# Mutating a nanobody against an EthD domain protein

A proline near the end of a helix marks this site on the target, an EthD domain-containing protein from Pseudomonadota. Near it lie a glutamate and a strand that pairs with the starting nanobody's CDR3. All structures and outcomes here are computed predictions, and none has been measured.

Target: MPVSLQVAYPTRDDTTFDYDYYLTTHMGLVAEHMGPHIQNTVVTKGLAGGPDTPPPFHAIATIVFADQNAMNAAMKASGPVVSDIPNFYNSAPQMLIGEVVG

Starting binder: EVQLVESGGGVVQPGGSLRLSCAASGFTISSSDMYWYRQAAGIERELIASIKKSGSIDYADSVKGRFTISRDNSENTMYLQMNSLRAEDTGLYYCVKLVIDNRGGETYTMRKHWGQGTLVTVSS

In silico complex, binder last:
């Protein structure tokens, strides 16, 4: 049963998000440390929250794992990835662990 | 286009050795994170070894000390040397490349590209 981790970076008046660092350096760390365990990943940049509505998130990463064991292994290896977050985002991300149902 | 062709599988007795090869085309193998997976009948695919573009190597506990991953950049080929083979090593062995795509800066994807597999049977 595939499972997922979504990492969302909320937008607030005082938040900053370095998209270039994120897509190069940070995603490089994801590939290095978590890549062996990942089935696939999609990262999206926040454009809008609806008609005339600012995006509620700077970005959302969705990481899919083939099963719970793969996700557990990736989470155990994720320390360097989590420690890098302050280098591109000045607030706390939100996380959702889910089961892929669609 | 990326292609991975595994070879070197066969039938071997317990305690024996095999060397698997993965010939790569459409990319430079030393510039990519590469993996070996295996799959026994009715079981999920198991990650057994990795070699990263940095040169970093990792093994699953089940094969550590018995299997060695390597690459030959002049032949654009990755290898898996399998020693001290056991019945539980029987399965289909896949060469796998990590594919990263950063299309137009708006979307970033990461996925795996799989070879067709080569069969290893360890039986007496």
């Amino acid at each position: 049963m595939p499972v997922s981790l979504q990492v969302a970076y909320p937008t607030r008046d005082d938040t900053t998000f370095d998209y270039d660092y994120y897509l190069t350096t940070h995603m490089g760390l994801v590939a290095e440390h978590m890549g062996p365990h990942i089935q696939n990943t999609v990262v999206t940049k926040g454009l809008a929250g609806g008609p005339d509505t600012p995006p509620p998130f700077h970005a959302i990463a969705t990481i899919v794992f083939a099963d719970q064991n793969a996700m557990n292994a990736a989470m155990k290896a994720s320390g360097p990835v989590v420690s890098d977050i302050p280098n591109f985002y000045n607030s706390a991300p939100q996380m959702l662990i889910g089961e892929v149902v669609g | 286009e990326v292609q991975l062709v595994e070879s070197g599988g066969g039938v071997v007795q317990p305690g024996g050795s095999l060397r698997l090869s993965c010939a790569a085309s459409g990319f430079t193998i030393s510039s990519s994170d590469m993996y070996w997976y295996r799959q026994a009948a009715g079981i999920e695919r198991e990650l057994i070894a990795s070699i990263k573009k940095s040169g970093s190597i990792d093994y699953a506990d089940s094969v550590k000390g018995r299997f060695t991953i390597s690459r030959d950049n002049s032949e654009n080929t990755m290898y898996l040397q399998m020693n001290s083979l056991r019945a539980e090593d029987t399965g289909l062995y896949y060469c796998v490349k990590l594919v990263i795509d950063n299309r137009g800066g708006e979307t970033y994807t990461m996925r795996k590209h799989w070879g067709q597999g080569t069969l290893v049977t360890v039986s007496s």

Numbering is sequential along each chain, not by an antibody scheme. Residues belong to the binder unless assigned to the target. The parent is the best design so far.

## L98F and Y108F

In CDR3, L98 grazes target A31, while Y108 rests against target L23, M27 and V43 and pairs with that valine's backbone. Does this mutant improve on the parent?

Result: No, predicted binding declines sharply. No reliable pose emerges, and neither mutation can be blamed alone.

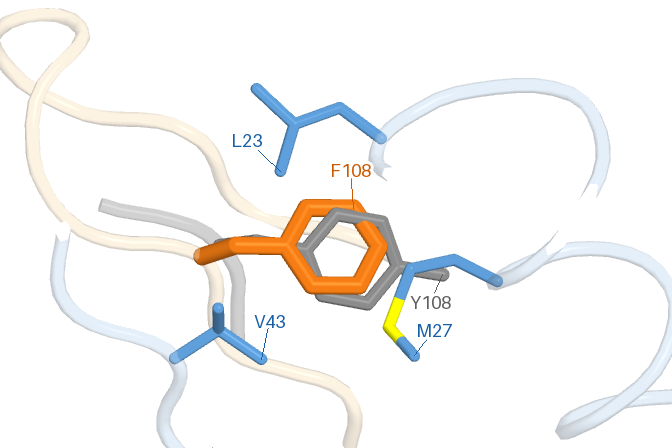
Y108F, with the old side chain gray, the new one orange, and target L23, M27 and V43 blue. Throughout, dashed lines are the polar contacts of just the one model drawn; the description keeps to bonds found in a majority of the models.

## K52H

K52 in CDR2 lies against target E32. Is K52H a gain-of-binding mutation?

Result: Yes, it gains predicted binding and becomes the parent. Histidine keeps that contact, and M110 adds packing against target T41. A shorter side chain may fit better here.

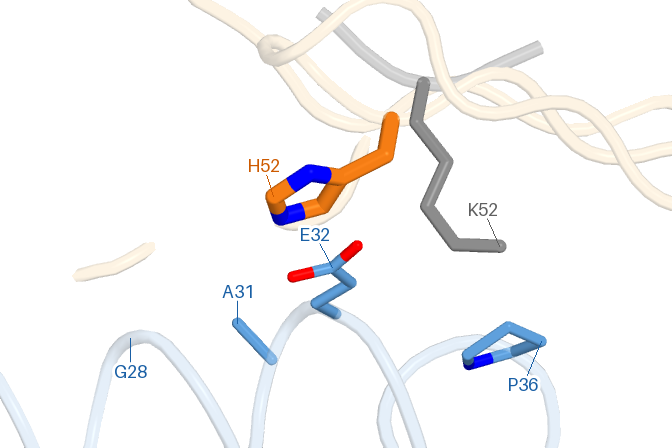
K52H with target G28, A31, E32 and P36.

## H52F and Y108E

H52 touches target E32, and Y108 touches target L23 and V43. Is this mutant a gain or a loss?

Result: Seemingly neither; the prediction is a wash, and the parent stays. F52 touches target E32 and P36. E108 meets target M27 and still pairs with target V43, suggesting the tyrosine ring is dispensable.

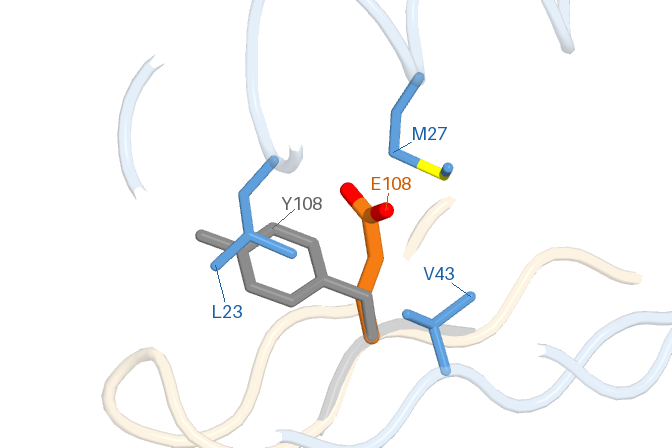
Y108E with target L23, M27 and V43.

## Y35W

Y35 in CDR1 sits against target P36. Does binding survive Y35W intact?

Result: No, it is predicted to weaken greatly. The binder cannot be placed confidently. Aromatic rings often pack well against proline, but tryptophan may be too bulky here.

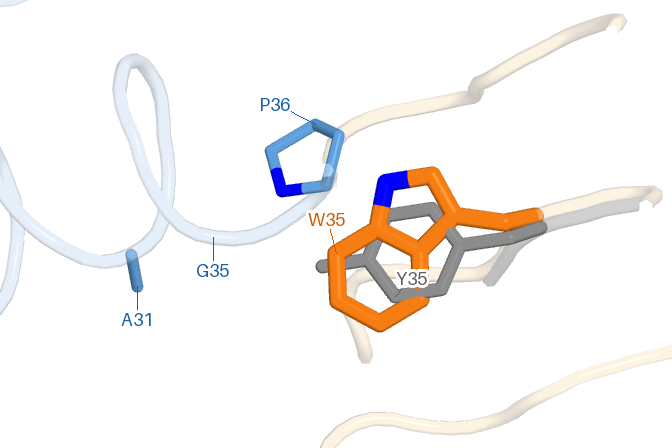
Y35W with target A31, G35 and P36.

## H52T and S56R

In CDR2, H52 leans on target E32, which S56 only brushes. Does this mutant bind better than the parent?

Result: Yes, predicted binding improves, and both mutations carry forward. T52 and S54 now hydrogen-bond to target E32, while R56 skims target E32 and H33. These bonds may outweigh a new approach of acidic D33 to the glutamate, though the mutations' separate shares are unknown.

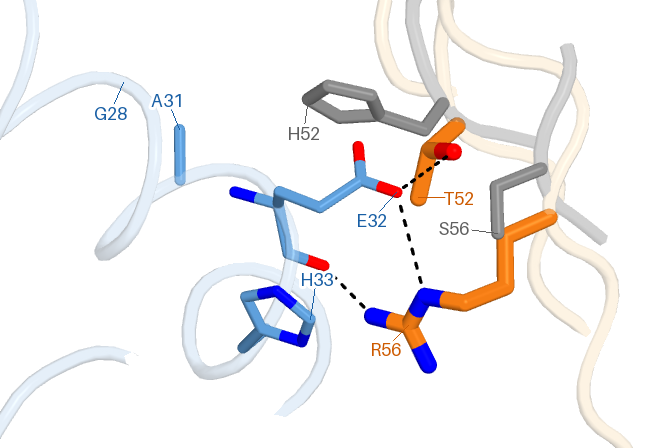
H52T and S56R with target G28, A31, E32 and H33.

## T109R and M110G

In CDR3, T109 grazes target T41 and V42. M110 nestles against target V30, A31 and T41, pairing with that threonine's backbone. Does this mutant gain binding?

Result: No, it loses heavily in the prediction. R109 remains peripheral, G110 keeps only the backbone pairing, and Y108 leaves target L23. Lost methionine packing is a plausible cause, though not an isolated one.

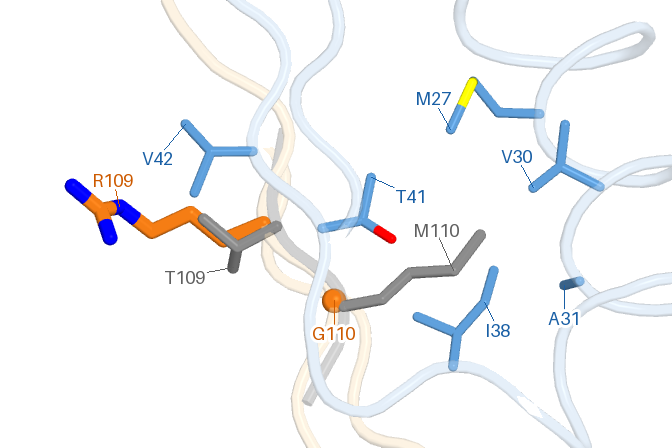
M110G and T109R with target M27, V30, A31, I38, T41 and V42.

## T52P

T52 touches and hydrogen-bonds to target E32. Is proline a gain or a loss?

Result: Seemingly a loss in modelled binding. P52 makes no lasting contact. Proline has no hydrogen-bond donor to offer the glutamate, which probably contributes.

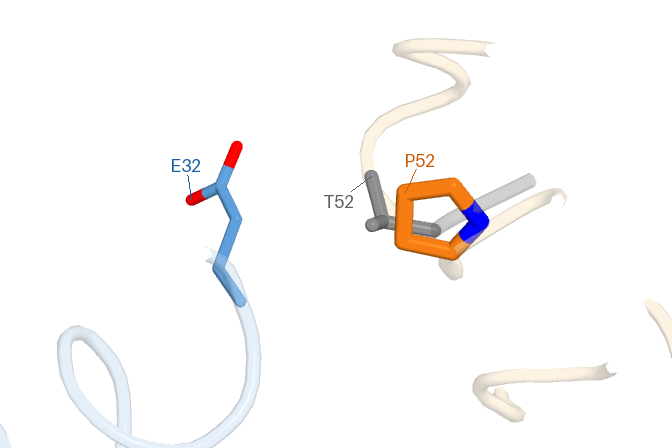
T52P with target E32.

## L98T and M110S

L98 now rests on target A31, and M110 on target V30, A31 and T41. Does binding survive these mutations intact?

Result: No, predicted binding weakens. T98 loses steady contact, and S110 trades its packing for extra hydrogen bonds to target T41. Polar side chains seem a poor match for this nonpolar patch, though either mutation could be responsible.

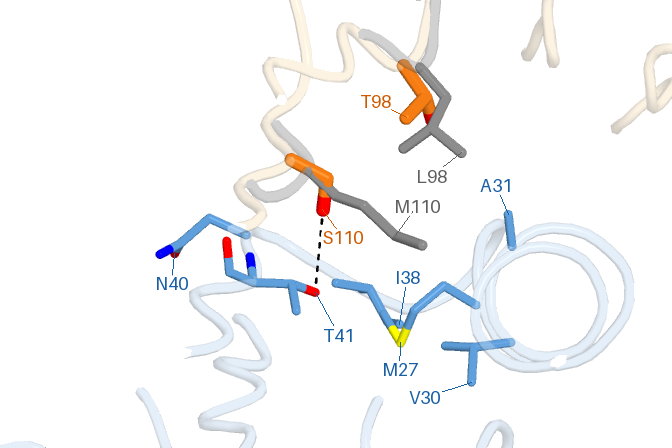
M110S and L98T with target M27, V30, A31, I38, N40 and T41.

## Y108M

Y108 covers target L23, M27 and V43. Does methionine improve on the parent?

Result: No, predicted binding is on a par, and tyrosine stays. M108 retains target M27 and V43 and the backbone pairing, again suggesting the ring is optional.

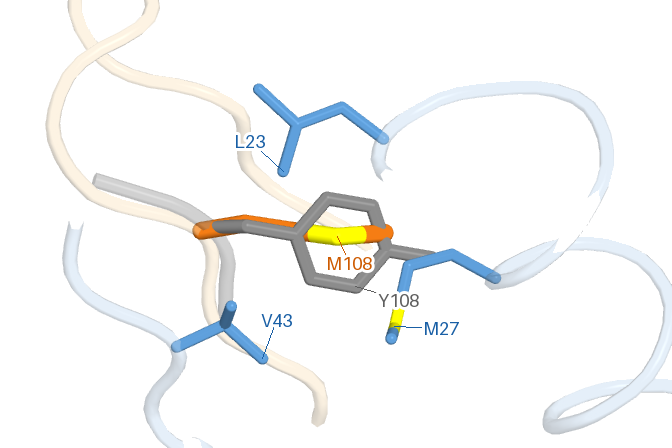
Y108M with target L23, M27 and V43.

## Y35E

Y35 lies over target G35 and P36. Should Y35E count as a gain of binding?

Result: No, the predicted loss is large. No dependable pose remains, perhaps because a carboxylate cannot replace a ring against proline.

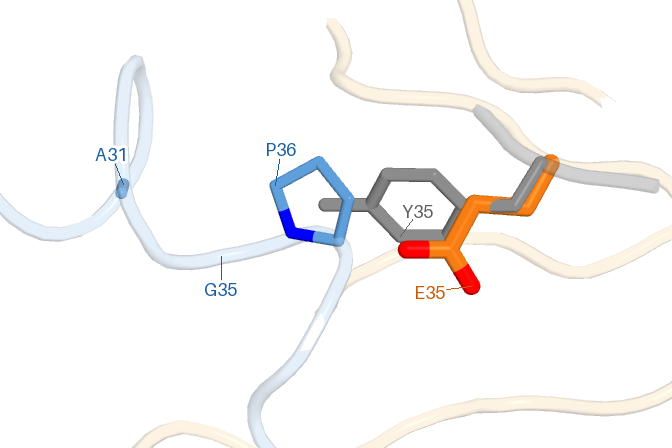
Y35E with target A31, G35 and P36.

## R56V

R56 only brushes target E32 and H33. Is valine a gain or a loss?

Result: Seemingly a loss, as computed. V56 still grazes target E32, but T52 loses its hydrogen bond there. Arginine may help indirectly, by offsetting nearby negative charge or shaping the loop.

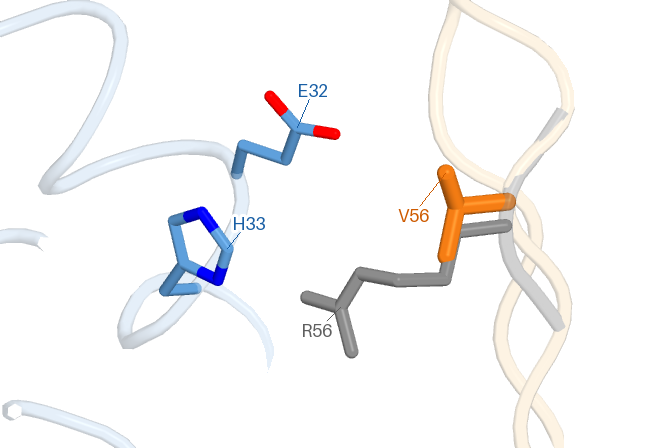
R56V with target E32 and H33.

## L98V

L98 presses against target A31. Does binding come through L98V intact?

Result: No, predicted binding falls steeply, with no trustworthy pose. Valine is also nonpolar, so leucine's reach or shape probably matters.

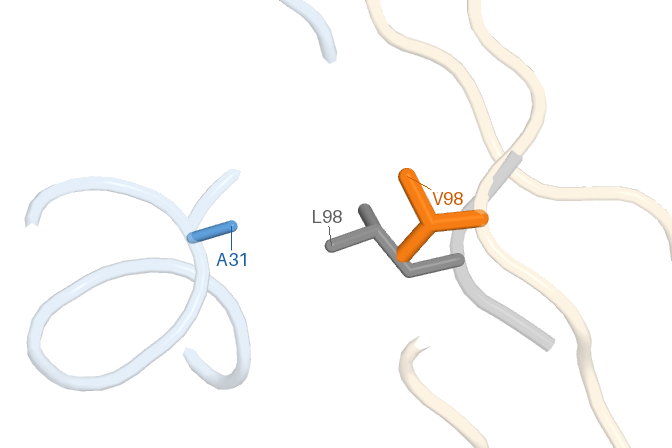
L98V with target A31.

## T52H and T107F

T52 hydrogen-bonds to target E32, and T107 in CDR3 skims target V43. Is this mutant better than the parent?

Result: No, predicted binding declines. F107 stays peripheral. H52 touches target E32, but neither it nor S54 hydrogen-bonds there, making T52H the likelier, unproven cause.

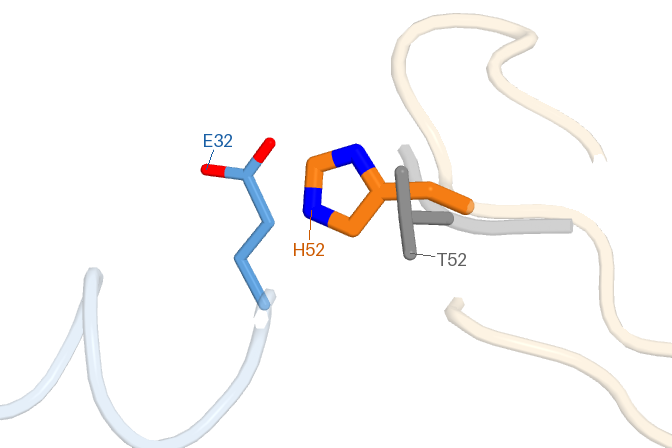
T52H with target E32.

## T52N and M110H

T52 bonds to target E32, while M110 covers target V30, A31 and T41. Is this a gain-of-binding mutant?

Result: No, it loses much predicted binding. Histidine may suit the nonpolar patch poorly, but without a reliable pose, contacts cannot explain the drop or separate the mutations.

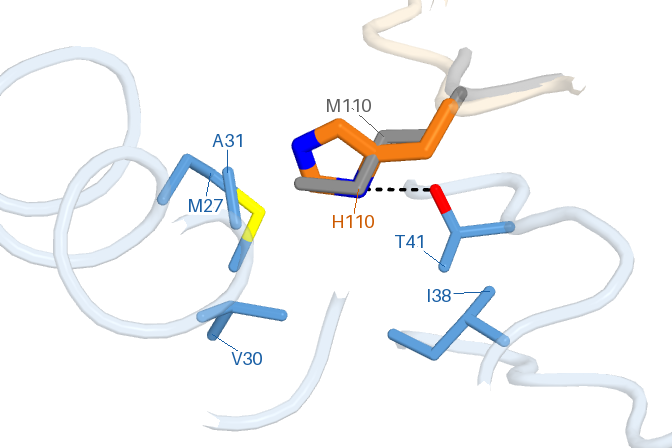
M110H with target M27, V30, A31, I38 and T41.

## Y35M

Y35 spans target G35 and P36. Does methionine bring a gain or a loss?

Result: Seemingly a large loss in predicted binding. M35 touches only target P36, and K112 loses its hydrogen bond to target G35. Tyrosine's flat ring may organize this corner better than a flexible chain.

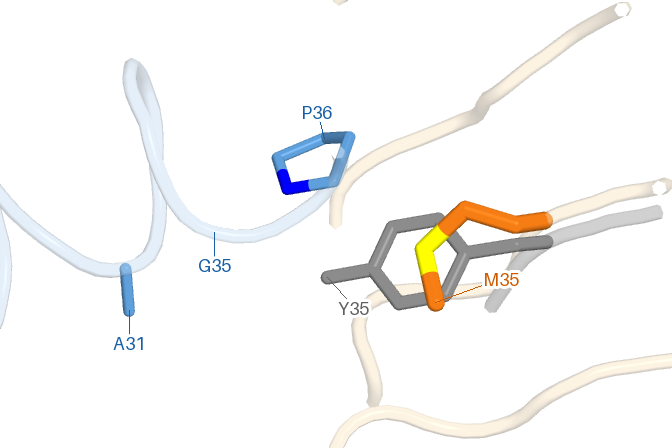
Y35M with target A31, G35 and P36.

## Y108D

Y108 contacts target L23, M27 and V43 and pairs with the strand. Does binding survive Y108D intact?

Result: Yes, predicted binding is about the same, and the parent stays. D108 instead hydrogen-bonds to target N40, T109 pairs with target T41, and N102 bonds to the backbone of target L23. The loop apparently compensates by shifting along the strand.

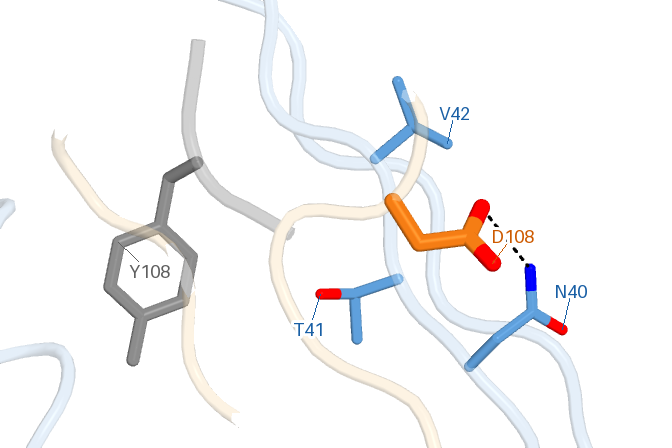
Y108D, with the old binder laid onto the new pose, beside target N40, T41 and V42.

## K112R

K112 in CDR3 hydrogen-bonds to the backbone of target G35, P36 and I38. Does arginine improve binding over the parent?

Result: No, predicted binding declines severely, leaving no credible pose. Charge is conserved, so lysine's compact tip probably fits these backbone carbonyls better than arginine's broad one.

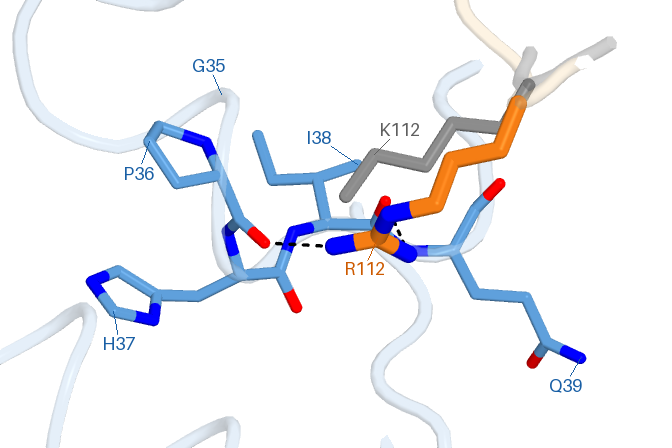
K112R with target G35, P36, H37, I38 and Q39.

## T52K and N102R

T52 bonds to target E32, and N102 in CDR3 grazes target L23. Does this mutant gain binding?

Result: No, predicted binding is far weaker. K52 touches target E32 and P36, while R102 has no stable contact. S50 leaves target P36, and S54 loses its bond to target E32. Lysine may disrupt CDR2 despite its complementary charge, though N102R could contribute.

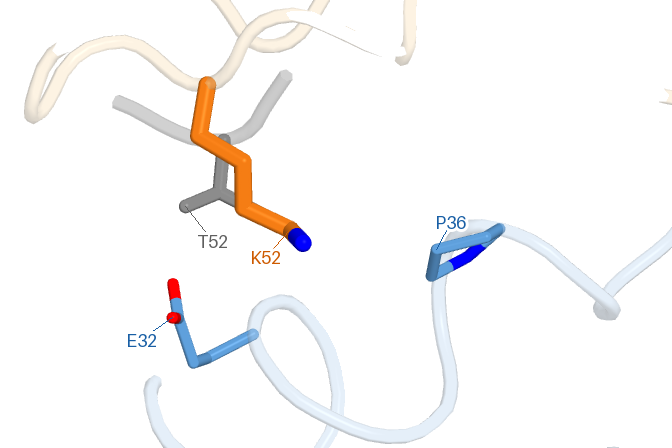
T52K with target E32 and P36.

## Which design comes out best?

The best design carries K52T and S56R relative to the start. It is predicted to bind far better, with moderate confidence in the interface.

Final binder: EVQLVESGGGVVQPGGSLRLSCAASGFTISSSDMYWYRQAAGIERELIASITKSGRIDYADSVKGRFTISRDNSENTMYLQMNSLRAEDTGLYYCVKLVIDNRGGETYTMRKHWGQGTLVTVSS

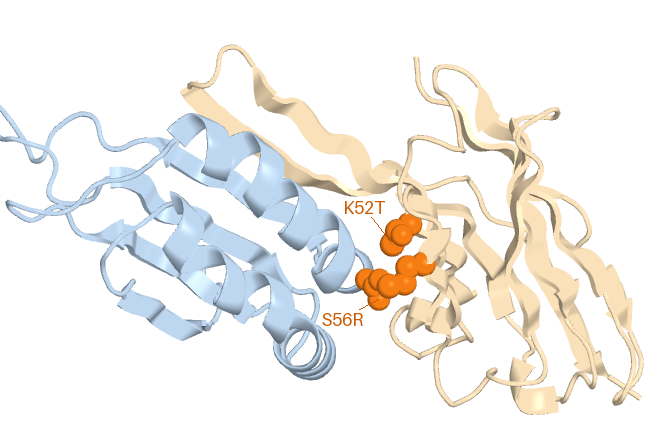
The final complex, with the target pale blue, the binder pale orange, and side chains changed from the start as orange spheres.

## What does this target want from a binder?

The predictions favor a close fit around target P36, with tyrosine at binder position 35 for packing and lysine at 112 for the backbone carbonyls. They also favor leucine at 98 against target A31 and, judging from double mutants, methionine at 110, which covers the neighboring patch while pairing with the strand.

Beside target E32, they prefer small hydrogen-bond donors, T52 and S54, with R56 nearby. Position 108 is permissive, accepting methionine or an acidic residue without gain.

The changes to avoid, by these predictions, are proline at 52, valine at 56, and small or polar replacements at 98 and 110. Even the conservative-looking Y35W, L98V and K112R carry large predicted costs.